A minibinder against a Nostocales 5'-deoxynucleotidase

A tyrosine, offering both an aromatic ring and a hydrogen-bonding hydroxyl, marks the site considered here on a 5'-deoxynucleotidase from Nostocales. An 82-residue minibinder lays its β-strands across this tyrosine and the neighboring helix and loop. Every structure and effect described comes from computational prediction, and binding was never measured.

Target sequence: MHTKAALPITLLNGKQTLPIIEAYFEFNHLKHLYRQGWLNHGIQPKSCESVAEHSFCVALLALFLADEYHLELDTTKVIRMALIHDLGEVYAGDFTPKDAIEKNQKYQLEKQSILQVLNKLPHGLEWIALWEEYEKGESAESQFVHQLDRLEMALQASVYEHLELANLSVFFQSANQALSAQQLKSISRALKDLRD

Starting binder: FVSDTEGVTFLRYKQFAVQVRPTPEGIVLVVNGEKFVLKNLSELRSEFRKQLKERGLKSEKEVNELVDIIVERAQKKLERQQ

In silico complex, binder last:
Amino acid sequence: MHTKAALPITLLNGKQTLPIIEAYFEFNHLKHLYRQGWLNHGIQPKSCESVAEHSFCVALLALFLADEYHLELDTTKVIRMALIHDLGEVYAGDFTPKDAIEKNQKYQLEKQSILQVLNKLPHGLEWIALWEEYEKGESAESQFVHQLDRLEMALQASVYEHLELANLSVFFQSANQALSAQQLKSISRALKDLRD
Amino acid sequence: FVSDTEGVTFLRYKQFAVQVRPTPEGIVLVVNGEKFVLKNLSELRSEFRKQLKERGLKSEKEVNELVDIIVERAQKKLERQQ
Repeated sequence: MHTKAALPITLLNGKQTLPIIEAYFEFNHLKHLYRQGWLNHGIQPKSCESVAEHSFCVALLALFLADEYHLELDTTKVIRMALIHDLGEVYAGDFTPKDAIEKNQKYQLEKQSILQVLNKLPHGLEWIALWEEYEKGESAESQFVHQLDRLEMALQASVYEHLELANLSVFFQSANQALSAQQLKSISRALKDLRD
Repeated sequence: FVSDTEGVTFLRYKQFAVQVRPTPEGIVLVVNGEKFVLKNLSELRSEFRKQLKERGLKSEKEVNELVDIIVERAQKKLERQQ
């Protein structure tokens, strides 16, 4: 199962409209993209979160946690970056290891998708630059968002396990290995203790 | 609407949103979010034609024109990567 519904921009059948309406019909599709990793581990489609739901929860974690470490982070940037970090999937779709696509090929397809969605918007170049900063992963803000992305995955896995939908032990190990910020490691440890 | 950015051809026409990224190692075709990893231009031509027809494009003239556009742009990118 590839998506929950069709890519909404194709429903316009080529009609032109205001840039913000077009962008909405584009990024609305994040609501239709499964988080494929859950499907691959036994979560049924009707229970599987979308990329949009994931991105929202990453942004909420960013909002609540970045202020605790804000002395070295631009917290507004962190929250904005979390909100947009998966917009490249709108046209490119969700890539998995089965796709056998190299990292650079994935990046270029997602970059084109980002340009299509954001370039036509007010301040579009600034949004694109923010996404590029996330993808590079070199700034403290981008590294924090990448860690929040992995932590959110483990938190979601815990929700699914408490609902008795699957054994998702690999996601907890994967998240713990990706975390370096001590607060996030502490949360990950507490999360593992809940599995007991 | 057709554009080329970062080695990716993007096309949006009627109910279709298409990305194609050709490299010497292979060609990635994405049609309305569905991905196809292809070996060469011949596979690109046949798969894209199939996808257009399966998704309801009935005009053979339109099918041929879109396929030719995508294949020609992919071929040019492969030639520049030499």

The tyrosine is the target's Y91. Each variant carries one mutation in the binder and is compared with the current lead, which at first is the starting design.

G33Q has a negative predicted effect. The binder's G33 lies in a loop that only grazes target Y91, A92 and G93. With glutamine there, the model cannot place the binder reliably, so the cause is unclear.

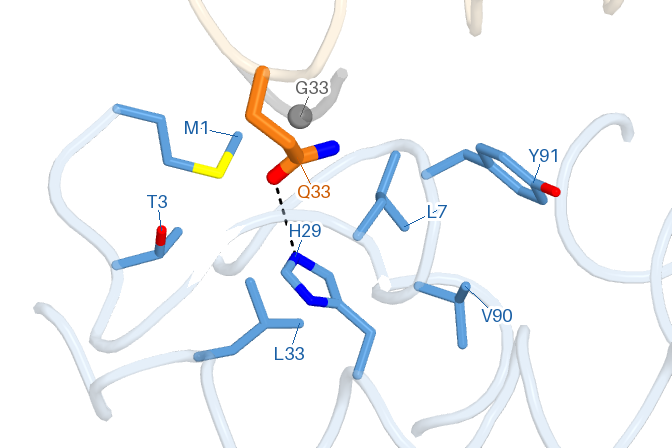
G33Q near target H29, L33, V90 and Y91, with the old side chain in gray, the new one in orange and target residues in blue. Dashes in these pictures mark polar contacts in a single prediction; the text counts only contacts that most of the models share.

For F16S, the predicted effect is negative. This third-strand phenylalanine merely brushes target T10, yet the serine variant has no dependable binding mode. So faint a contact explains little; the ring may instead support the binder's own fold.

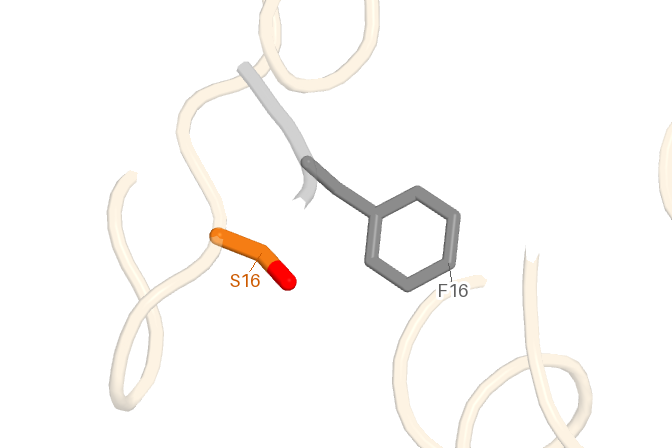
F16S laid onto the earlier design's pose, with no target residue close enough to be drawn.

The predicted effect of V30W is negative. V30, on the fourth strand, rests against target A92, and with tryptophan the complex becomes uncertain. An indole may be too bulky where the sheet comes this close to the target.

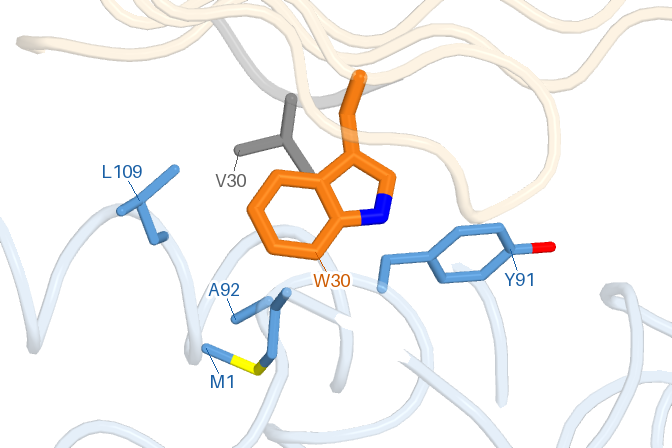
V30W beside target Y91, A92 and L109.

F10W gives a negative predicted effect. On the second strand, F10 nestles among target Y91, Q112 and Q116. Tryptophan keeps the aromatic character but yields no clear docking arrangement, perhaps because its fused rings outgrow the space.

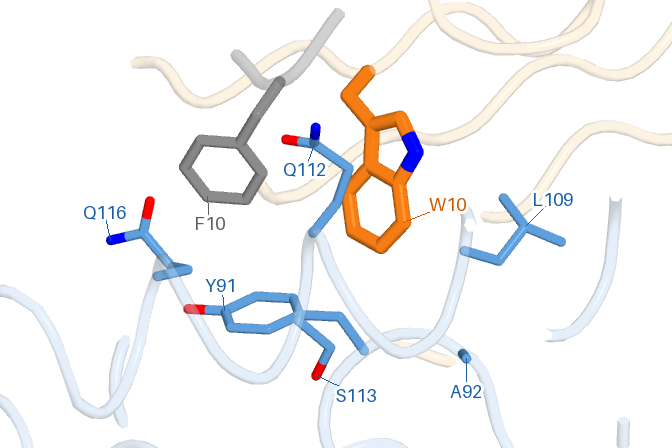
F10W among target Y91, Q112, S113 and Q116.

With F10L, the predicted effect is negative. Leucine is hydrophobic but lacks a flat face to set against the target's tyrosine and glutamines, and the binder's placement is unresolved. Hydrophobicity alone appears insufficient.

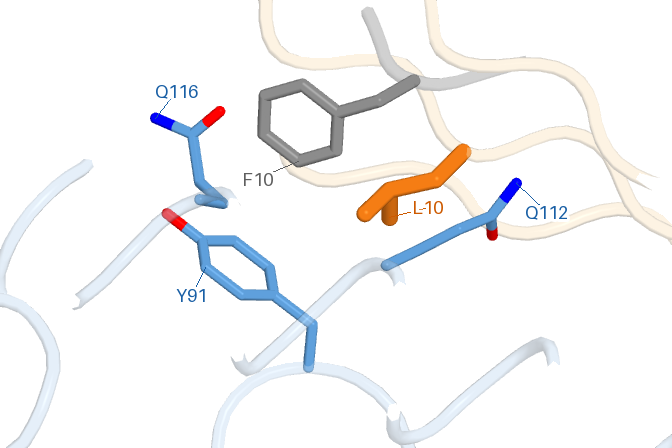
F10L with target Y91, Q112 and Q116.

F10Y is predicted to have a negative effect. Adding just a hydroxyl to the ring leaves the model unsure where the binder sits. The extra length, or the cost of burying a polar group, could be responsible.

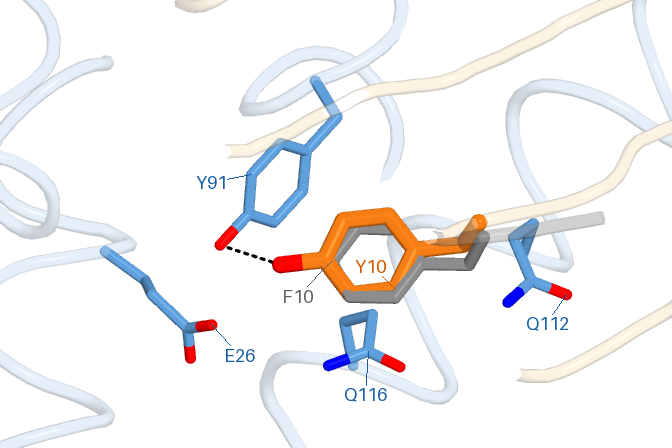
F10Y near target E26, Y91, Q112 and Q116.

The effect predicted for F10N is negative. A small amide replaces the ring that lay against target Y91, Q112 and Q116, and no trustworthy complex emerges. Together, these substitutions suggest a preference for the particular size and nonpolar face of phenylalanine.

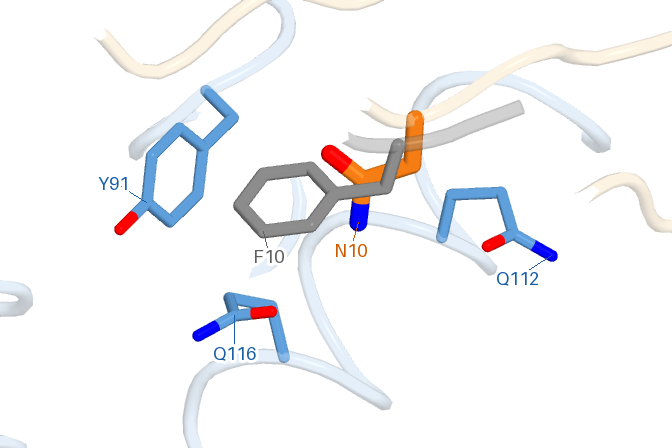
F10N facing target Y91, Q112 and Q116.

R12E has a negative predicted effect. This second-strand arginine touches target I9, forms a salt bridge with E26 and hydrogen-bonds to Y91. Glutamate would confront the target's E26 with a like charge, a plausible reason why the variant finds no settled position.

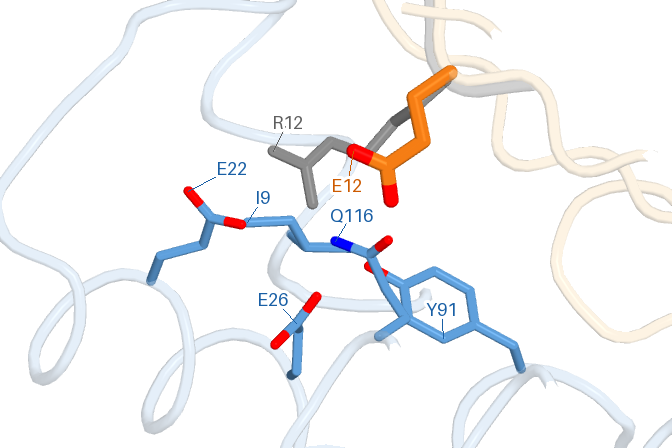
R12E laid onto the earlier design's pose, near target I9, E26 and Y91.

For R21N, the predicted effect is strongly positive. The third-strand arginine simply leans on target Q105 and Q108. Asparagine hydrogen-bonds to both, adds a bond from its backbone to Q105, and fits against Q105 and L109. Elsewhere, binder K35 gains a hydrogen bond to the backbone of target A92. A short amide, able to donate and accept, seems to suit these glutamines and may let the sheet sit closer. This variant becomes the current lead.

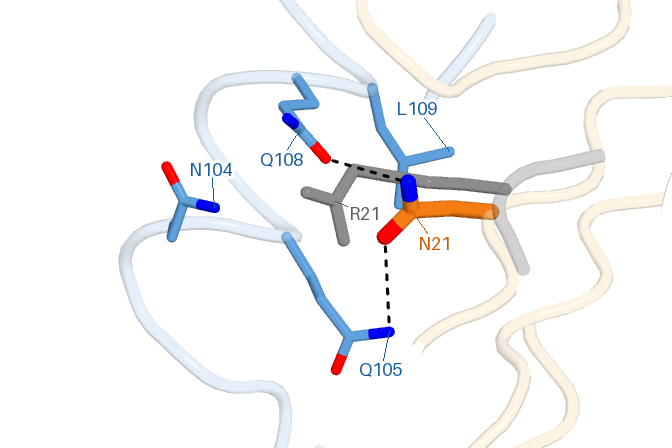
R21N with target N104, Q105, Q108 and L109.

G33Q, now made alongside N21, has a positive predicted effect. Where glycine hardly reached the target, glutamine hydrogen-bonds to H29 and to the backbone of V90 and Y91, while lying against target H29, L33, Y91 and G93. The contrast with its earlier result suggests that the loop can use these partners only once the sheet is well seated. The current lead now carries both R21N and G33Q.

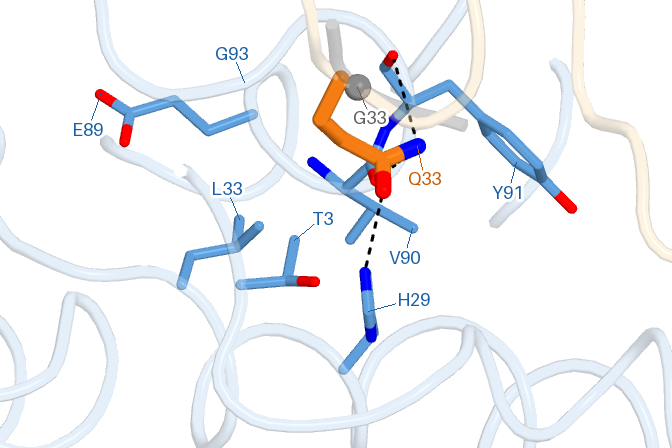
G33Q beside target H29, L33, V90, Y91 and G93.

The predicted effect of Q19P is strongly negative. From the third strand, Q19 contacts target Y91, A92 and L109 and hydrogen-bonds to Q112 and the L109 backbone. Proline cannot supply that side-chain bonding and tends to distort strands, which may be why the complex no longer takes a definite form.

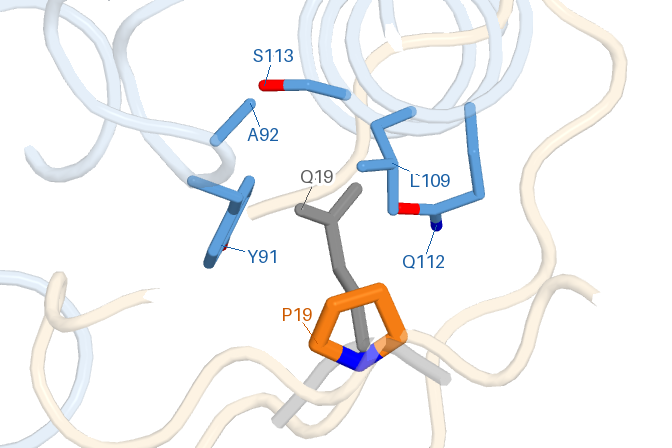
Q19P laid onto the earlier design's pose, near target Y91, A92, L109 and Q112.

V8E gives a strongly negative predicted effect. This second-strand valine fits against target Q108, L109 and Q112, whereas glutamate holds no lasting contact. Binder T9 gains a hydrogen bond to target Q112, and Q19 trades its packing on target A92 for a bond to that residue's backbone. However, binder N21 loses its bond to Q108, and Q33 its bond to the Y91 backbone. A charge beside the target's leucine probably unseats the sheet.

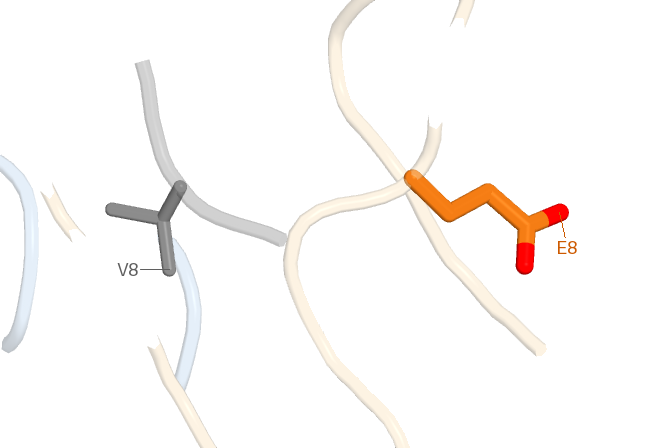
V8E with the old binder laid onto the new pose and no target residue close enough to be drawn.

With K35Y, the predicted effect is negative. The fifth-strand lysine hydrogen-bonds to the backbone of target A92 and D94 and lies along F95 and I101. Tyrosine keeps most of this and adds packing on D94, but bonds to the backbone of F95 in place of A92. Binder Q19 also loses touch with target A92, and V37 with I101. The rigid ring may displace its neighbors where a flexible amine fits easily.

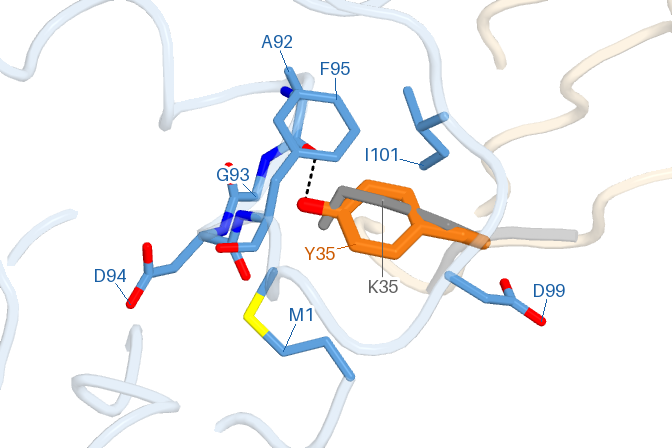
K35Y along target A92, D94, F95 and I101.

Q19F is predicted to have a strongly negative effect. Phenylalanine contacts target Y91, A92, L109, Q112 and S113 but gives up glutamine's hydrogen bonds. Although binder R12 gains packing on Y91, binder N21 and G26 lose bonds to target Q108 and Q105, respectively, and binder V28 parts from L109. As with proline, the amide's bonding seems hard to replace, and here added bulk may also pry the surfaces apart.

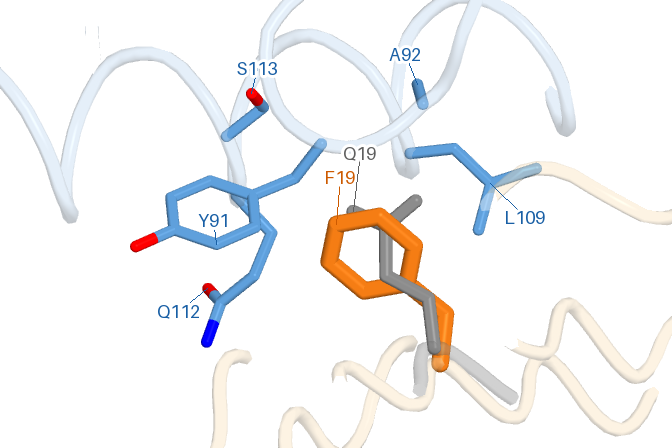
Q19F among target Y91, A92, L109, Q112 and S113.

For V37I, the predicted effect is essentially neutral. Either fifth-strand side chain rests on target I101, and the extra carbon finds no new partner. The current lead keeps valine.

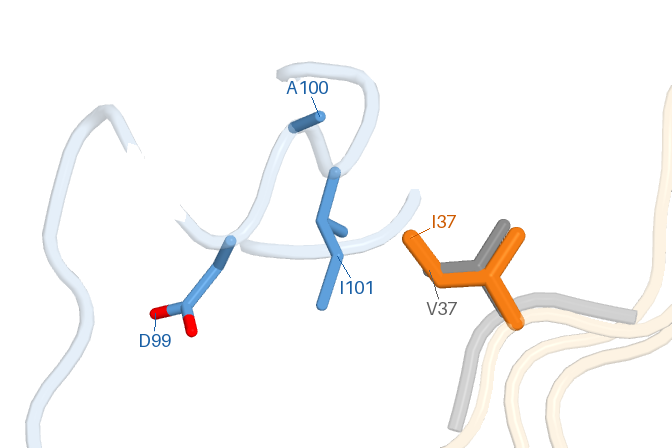
V37I near target D99, A100 and I101.

Q33N makes little predicted difference. The shorter amide preserves the hydrogen bonds to target H29 and the V90 and Y91 backbone, while its packing shifts from H29 and Y91 toward T3. Binder N32 picks up target L7, and binder Q19 loses A92. The amide appears to matter more than its reach, and glutamine stays.

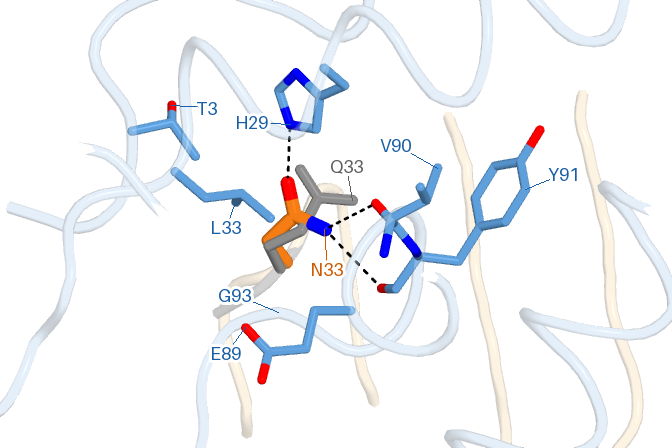
Q33N with target T3, H29, L33, V90 and Y91.

A17P has a strongly negative predicted effect. The third-strand alanine touches target Y91; proline does too, and also reaches L7. Yet binder N21 loses a hydrogen bond to target Q105, and binder Q33 loses its bond to the Y91 backbone. Proline has no backbone NH for strand pairing, so it may warp the sheet and disturb these distant contacts.

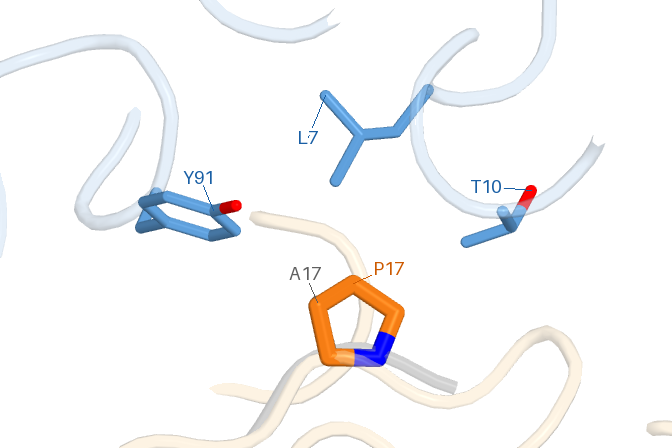
A17P beside target L7, T10 and Y91.

The best design overall carries R21N and G33Q. It is predicted to be far better than the starting binder, and its interface is modelled with confidence.

Final binder: FVSDTEGVTFLRYKQFAVQVNPTPEGIVLVVNQEKFVLKNLSELRSEFRKQLKERGLKSEKEVNELVDIIVERAQKKLERQQ

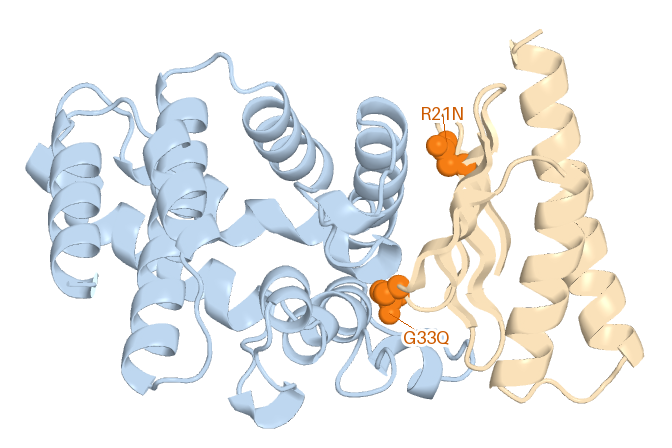
The whole final complex, with the target in pale blue, the binder in pale orange and the side chains that differ from the start as orange spheres.

For this target, the predictions favor an undistorted sheet with compact side chains around Y91 and L109. On the binder, that means phenylalanine at 10, alanine at 17 and valine at 8 and 30, with valine or isoleucine at 37 against target I101. Amides provide much of the polar recognition: binder Q19 for target Q112 and the L109 backbone, binder N21 for target Q105 and Q108, and, with N21 in place, glutamine or asparagine at 33 for target H29 and the backbone of V90 and Y91. Arginine at 12 complements target E26, and lysine at 35 suits the backbone of target A92 and D94.

The predictions disfavor proline at 17 or 19, acidic residues at 8 or 12, aromatic rings at 19, 30 or 35, serine at 16, and every replacement tried for F10. They favor added contact only where it leaves the surrounding hydrogen bonds intact.